# A nanobody against a Zn-ribbon OB-fold protein

The target was a Zn-ribbon domain-containing OB-fold protein from Halobacteriales.

Target sequence: MNDGHDEFLDALESGDGYYLECTDGHGSLPPRVVCPHCGDRDLTETALPDTGSIDSYTVVHVPTPAFADEAPYVTAVADFGPVRLTGRVLADEESVEIGDEVSASVGGADESRSVVFEPR

Starting nanobody, numbered sequentially along the chain: ELQLVESGGGLVQAGGSLTVSCAASGFTLGRYIMGWSRQAPGKERELVAGIRFGGSTNYADTVKGRFTISRDNAKNTLYLQMNSLKPEDTAMYYCARIKYTYGRPSETDYWGQGTQVTVSG

Predicted starting complex, target first:
């Protein structure tokens, strides 16, 4: 069963990033079928804003030697206005600050694809 | 509140060209998936062109290569350039806002009142 996440990532990767807007203007992300804020089932695909800002972040360390070239990395929550996204920041931990402007894209391959943030 | 108003229809000779436009009000056109549908006499409405948030486009096979959908976000206006027109392109052309496509059949949220295109010859 497709849960909409792959389609969301496909859209984001192709420059067609979107979110789901209810009739009261609340935002959510697939695979939602109802607005988590008010229960509205009338959801419309609406363009994701071009940039967001980092609300919070955490540095993730992984054991070496298995994946030394992937660690440490930063994972963040970024506020895009109507919605928040979670993803890996493509920047060194020393250069990441709350409030930094980022754009969203897709990193990884096939089934391991995920949202990444590029500093602006 | 929300309105889609088509214009630019008319009578044109086969092989000719015509541009129809759609003025949107009450919402920002570029934030939604938009499209053009047409309905010929005795036929069901057919989506012929669509444009997504990032500008990617799609077309029905019957018009591909002849029709071009575009938009002007500053004017909040959607366009359909129709070239090499044929008599079978005769139809009422409707501007449409597309509500939902992922994991579900496409739905159209709003339609305009339509603009008639008649191709003679």
């Amino acid at each position: 069963m497709n849960d909409g996440h792959d389609e969301f990532l496909d859209a984001l990767e192709s420059g067609d990033g979107y979110y789901l807007e209810c009739t009261d203007g609340h935002g959510s992300l697939p695979p939602r079928v109802v607005c988590p804020h008010c229960g509205d089932r009338d959801l419309t695909e609406t363009a994701l804003p071009d940039t967001g800002s980092i609300d919070s972040y955490t540095v993730v360390h992984v054991p070496t030697p298995a994946f030394a070239d992937e660690a440490p990395y930063v994972t963040a929550v970024a506020d895009f206005g109507p919605v928040r996204l979670t993803g890996r920041v493509l920047a060194d931990e020393e250069s990441v600050e709350i409030g930094d402007e980022v754009s969203a894209s897709v990193g990884g391959a096939d089934e391991s694809r995920s949202v990444v943030f590029e500093p602006r | 509140e929300l309105q889609l108003v088509e214009s630019g229809g008319g009578l044109v000779q086969a092989g000719g060209s015509l541009t129809v436009s759609c003025a949107a009000s009450g919402f920002t056109l570029g934030r939604y998936i938009m499209g053009w549908s047409r309905q010929a006499p005795g036929k069901e409405r057919e989506l012929v062109a669509g444009i997504r948030f990032g500008g990617s486009t799609n077309y029905a096979d019957t018009v591909k290569g002849r029709f071009t959908i575009s938009r002007d976000n500053a004017k909040n206006t959607l366009y359909l350039q129709m070239n090499s027109l044929k008599p079978e392109d005769t139809a009422m052309y409707y501007c449409a806002r597309i509500k939902y496509t992922y994991g579900r059949p496409s739905e159209t949220d709003y339609w305009g009142q339509g603009t008639q295109v008649t191709v003679s010859g």

Nothing was measured at the bench; all structures and effects on binding were computed.

## CDR2 and CDR3 around target D16

The first step combined R52N, G54N and T101R, which amounted to a large upgrade in predicted binding. In the binder's CDR2, N52 gave up the arginine's salt bridge to target D16, while N54 rested against D16 and hydrogen-bonded to the backbone of target S14.

In CDR3, T101 had only grazed target E45. The longer, positive R101 formed salt bridges with target D16 and E45, along with hydrogen bonds involving the backbone. Binder Y100 and D109 also gained hydrogen bonds, to the target's L43 backbone and T44 respectively. The step did not separate the three mutations, and all were carried forward.

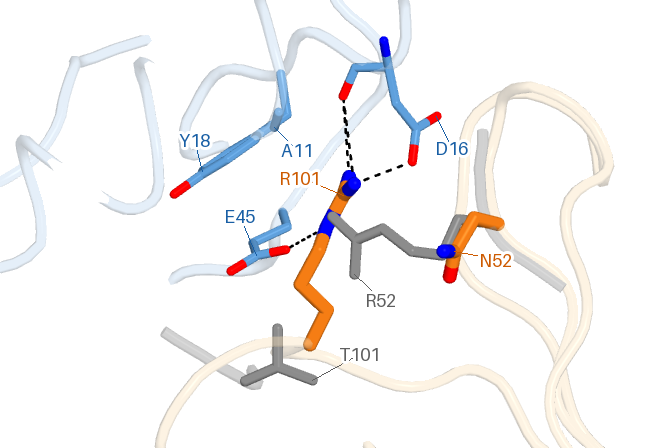
T101R and R52N beside target A11, D16, Y18 and E45, with old side chains gray, new ones orange and target residues blue. The close-ups each come from a single predicted structure, whose polar contacts are dashed; only those that persist from model to model count as bonds in the text.

Introduced into this binder, F53R was a large setback for predicted binding. The phenyl ring had lain against target D16, Y18, E45, T46 and A47, and with arginine the nanobody could not be placed reliably. Despite the nearby acids, this patch seemed to suit a flat, nonpolar group, and F53 was kept.

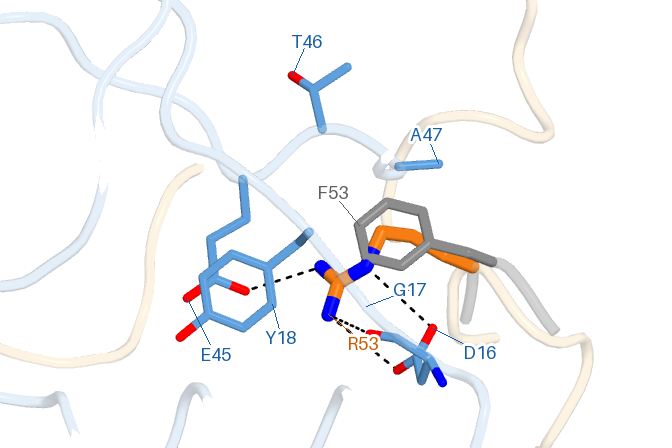
F53R among target D16, Y18, E45, T46 and A47.

## CDR1 and CDR3 along the target's strands

The Y32N variant was predicted to bind about as well as the best design so far. In CDR1, the tyrosine had hydrogen-bonded to target E21 and leaned on T44 and T46, whereas asparagine only skimmed the surface. Binder R97 settled against target T44, perhaps compensating, while binder D109 lost its bond there. The mutation was not adopted.

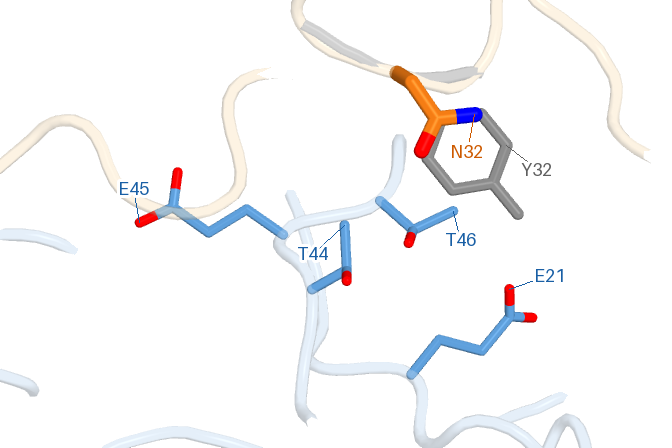
Y32N beside target E21, T44, E45 and T46.

Together, G30L, R101N and Y102R were a steep downgrade in modelled binding. Binder G30 had brushed target A47, R101 had paired with target D16 and E45, and Y102 had rested on target E7. No dependable complex emerged and no single mutation could be blamed, so all three were dropped.

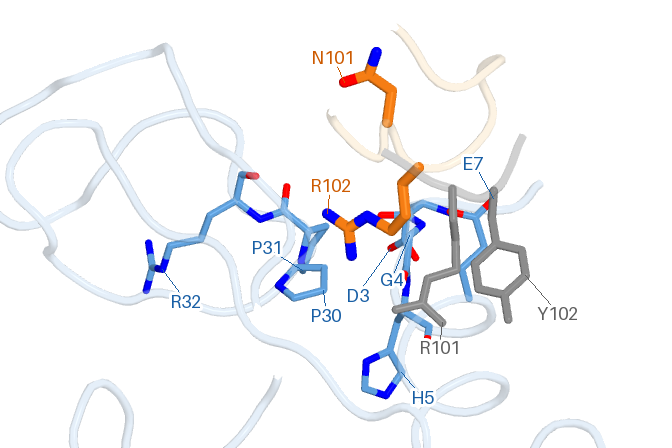
Y102R and R101N laid onto the earlier design's pose, near target D3, H5, E7 and R32.

Made alone, R101G was a severe setback for predicted binding. It removed the side chain that reached target D16 and E45, and the binder's placement became uncertain. The cause could have been the lost charge, or the flexibility that glycine brings to a loop. R101 stayed.

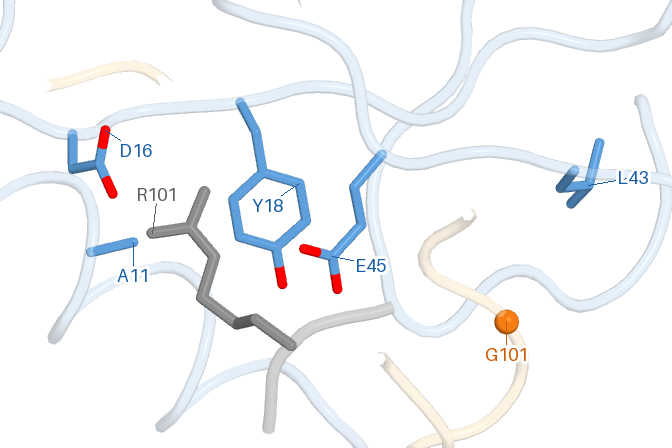
R101G laid onto the earlier design's pose, near target D16, Y18 and E45.

## The target loop from S14 to D16

The N52D variant was computed to bind far worse and was discarded. Asparagine had made only slight contact with target D16, and aspartate, though similar in size, put a negative charge beside it. The binder shifted: N54 lost its bond to target S14, and R101 lost its bond to the target's D16 backbone and its salt bridge with E45. Local repulsion had probably disturbed both binder loops.

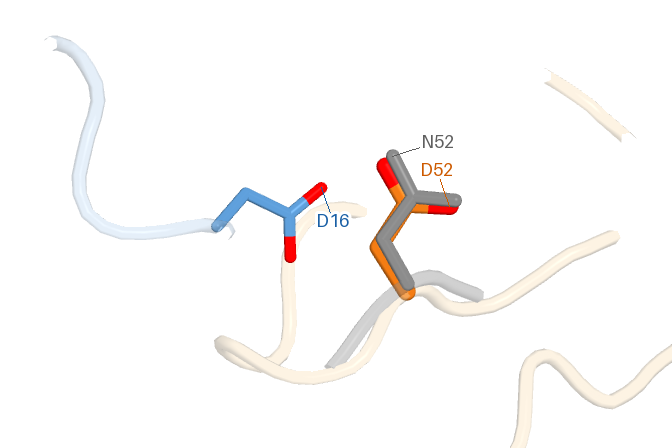
N52D next to target D16.

The reversion N54G counted as a downgrade in predicted binding. Glycine kept the backbone bond to target D16 but had no side chain to reach S14. Binder F53 and R101 also lost bonds to D16, and new contacts from binder Y102 to target A11, D16 and Y18 did not make up the difference. This isolated a benefit of N54, which was retained.

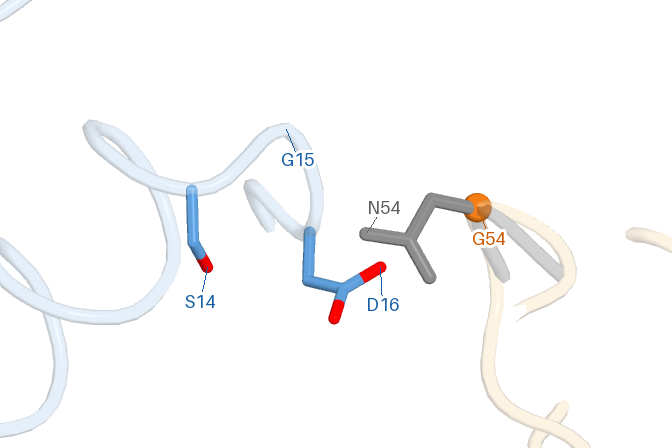
N54G beside target S14, G15 and D16.

Introduced into the best design so far, R101F improved predicted binding and was carried forward. The salt bridges to target D16 and E45 disappeared, leaving the bond from the binder's backbone to E45. The gains lay nearby: binder Y102 left target E7 to touch A11 and hydrogen-bond to D16, and binder N54 settled against target G15.

Since phenylalanine surpassed arginine while glycine fell far short, charge was evidently dispensable at binder position 101. A bulky side chain may instead have helped to shape CDR3.

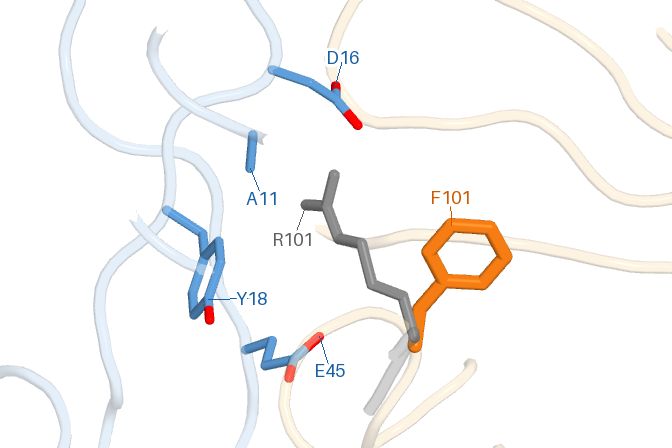
R101F beside target A11, D16, Y18 and E45.

## The surface around target D16, Y18 and E45

The variant carrying R31K, F53Y and G103L was predicted to bind far worse. Binder R31 had engaged target Y19, E21, T46 and A47, F53 had covered the patch around target Y18, and the G103 backbone had bonded to target E45. Two mutations were chemically conservative, but without a trustworthy structure their effects could not be told from that of G103L. None was kept.

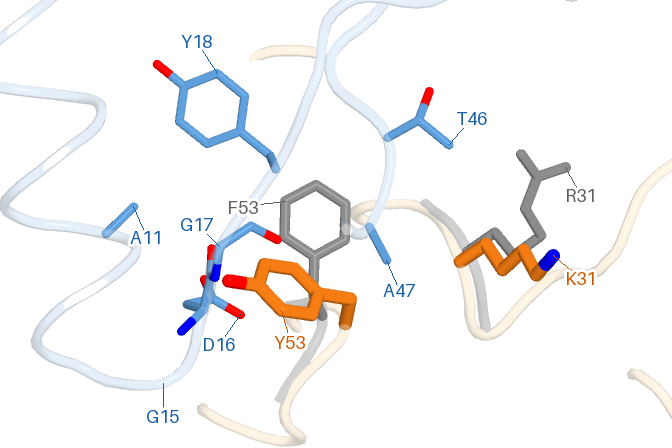
F53Y and R31K laid onto the earlier design's pose, near target D16, Y18, T46 and A47.

G103K by itself was a large downgrade in computed binding and was set aside. Glycine had bonded to target E45 through its backbone, and the lysine variant found no convincing fit. This part of CDR3 may have lacked room for a side chain, or needed backbone angles that glycine adopts most easily. Either explanation would also fit the step containing G103L.

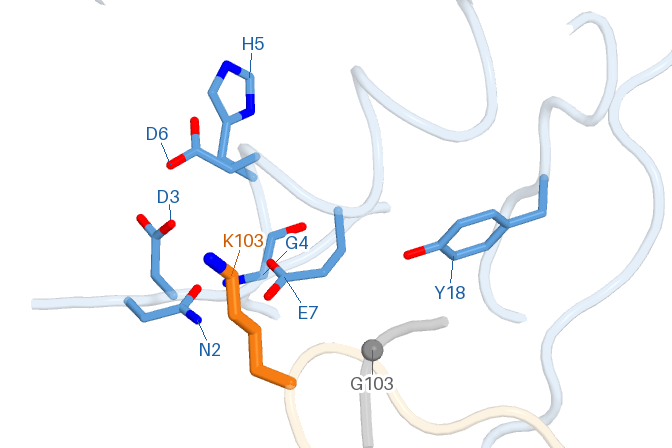
G103K laid onto the earlier design's pose, near target D3, D6, E7 and Y18.

Placed in CDR2, F53K was a major setback for predicted binding and was not kept. It removed the ring that spanned target D16, Y18 and E45 to A47, leaving the complex poorly defined. As with arginine, a flexible, charged chain apparently could not replace that broad contact.

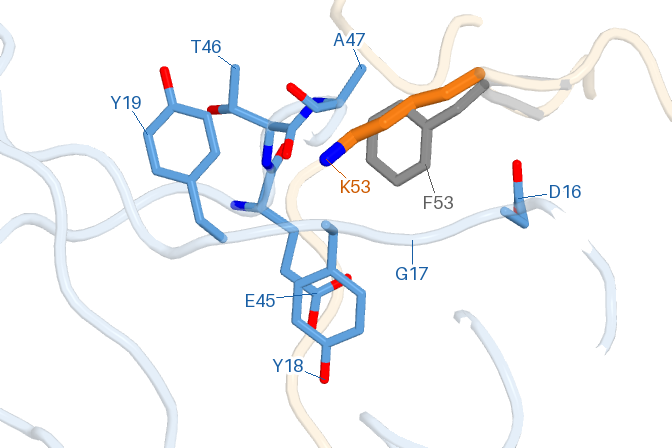
F53K laid onto the earlier design's pose, near target D16, Y18, E45 and A47.

The N52K variant was predicted to bind better and became the best design so far. By this stage binder N52 had been hydrogen-bonding to target D16, and lysine lay against that residue instead. No salt bridge appeared, but a positive charge near the acid plausibly helped, mirroring the penalty for aspartate. The original arginine had been replaced only alongside other mutations, so its own value remained unknown.

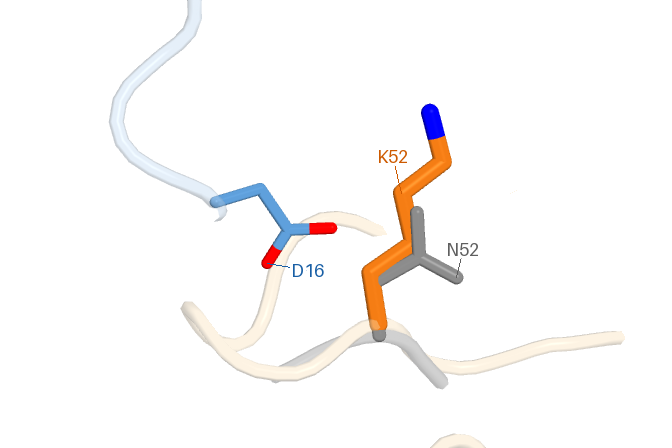
N52K next to target D16.

## The target stretch from D42 to A47 and its neighbours

As a set, R31N, R97L and K99H were a sharp downgrade in expected binding. Binder R31 and K99 had formed salt bridges with target E21 and D42 respectively, while binder R97 had scarcely met target T44. The variant had no reliable placement and was dropped. Losing positive charge against an acidic surface was a likely cause, though each mutation's share was unresolved.

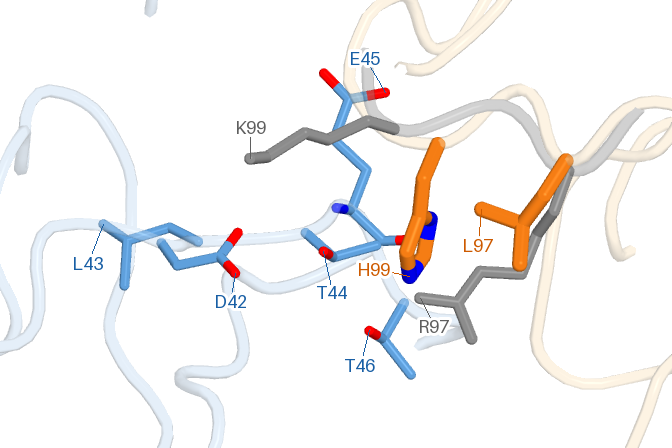
K99H and R97L laid onto the earlier design's pose, along target D42 to T46.

Introduced alone, K99Y was a large setback for modelled binding. Lysine had paired with target D42, lain along T44 and bonded backbone to backbone with E45. Tyrosine could not supply the salt bridge, and no clear binding arrangement was found. The position seemed to need a slender, positive side chain, so K99 stayed.

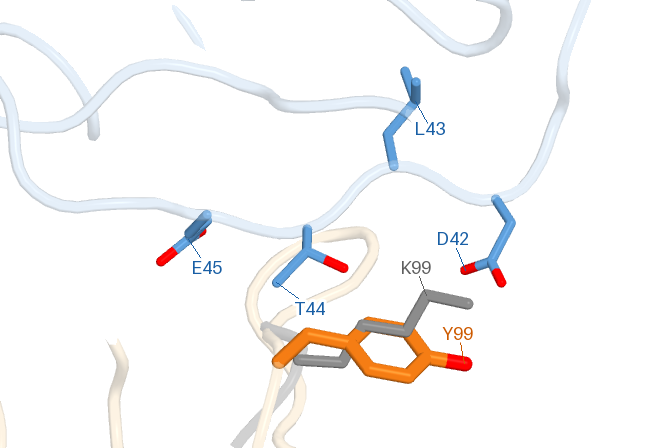
K99Y beside target D42, L43, T44 and E45.

The Y102G variant was expected to bind far worse and was rejected. Tyrosine had covered target A11, D16 and Y18 and hydrogen-bonded to D16, while its backbone bonded to E45. With glycine the binder could not be positioned with confidence, probably because the ring's contacts were gone and the loop was looser.

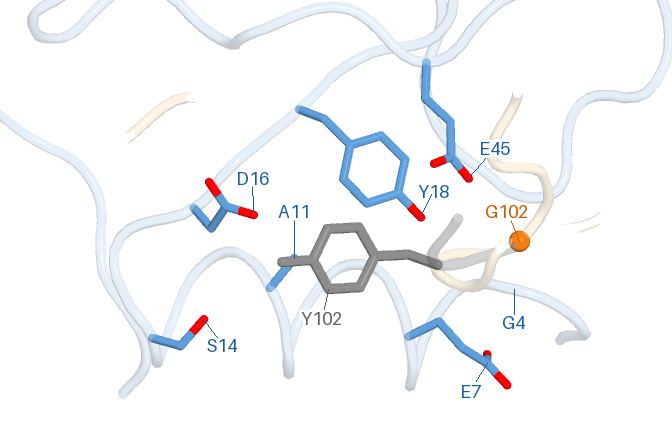
Y102G laid onto the earlier design's pose, near target A11, D16, Y18 and E45.

F53K, now made next to binder K52, was again a heavy downgrade in predicted binding. Without the ring against target Y18 and E45 to A47, no credible complex formed. The new neighbour had not made phenylalanine dispensable, and F53 remained.

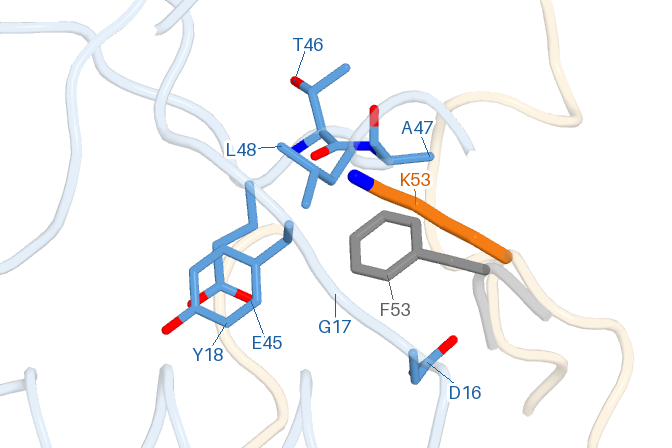
F53K laid onto the earlier design's pose, near target D16, Y18, T46 and L48.

Introduced near the end of CDR3, D109T was a large setback for predicted binding and was not adopted. Aspartate had hydrogen-bonded to target T44, whereas threonine made no lasting contact with the target. Binder K52 also came away from target D16. These modest changes did not fully explain the size of the loss.

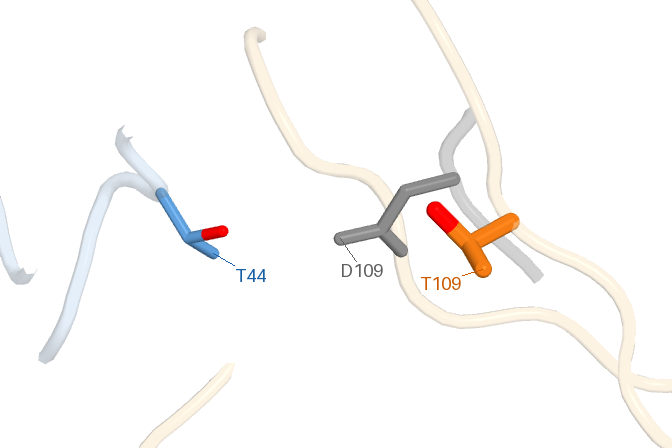
D109T next to target T44.

## The whole interface

The best design overall carried R52K, G54N and T101F relative to the start, and was predicted to bind far better, with a confidently modelled interface.

Final sequence: ELQLVESGGGLVQAGGSLTVSCAASGFTLGRYIMGWSRQAPGKERELVAGIKFNGSTNYADTVKGRFTISRDNAKNTLYLQMNSLKPEDTAMYYCARIKYFYGRPSETDYWGQGTQVTVSG

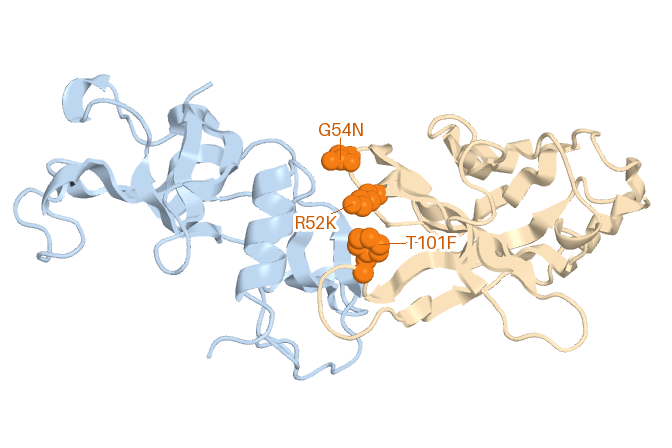
The final complex, with the target pale blue, the binder pale orange and the side chains from R52K, G54N and T101F as orange spheres.

The predictions favored a binder that met the target's acids at particular places. Binder R31 and K99 supplied positive side chains for target E21 and D42, although R31 was never changed alone. Target E45 was held by the binder's backbone at K99, F101, Y102 and G103. Aromatic rings at binder F53 and Y102 covered the surface around target Y18, and binder N54 and D109 provided hydrogen bonds to the target's S14 to D16 loop and T44. Lysine was preferred at binder position 52 and a bulky phenylalanine at 101, while position 32 tolerated a smaller residue.

On the binder, the predictions disfavored a negative charge at 52, a positive one at 53, tyrosine at 99, lysine in place of G103, threonine at 109, and glycine at 54, 101 or 102. Acidic as this site was, they did not favor adding positive charge at the cost of a well-seated ring or the glycine in CDR3.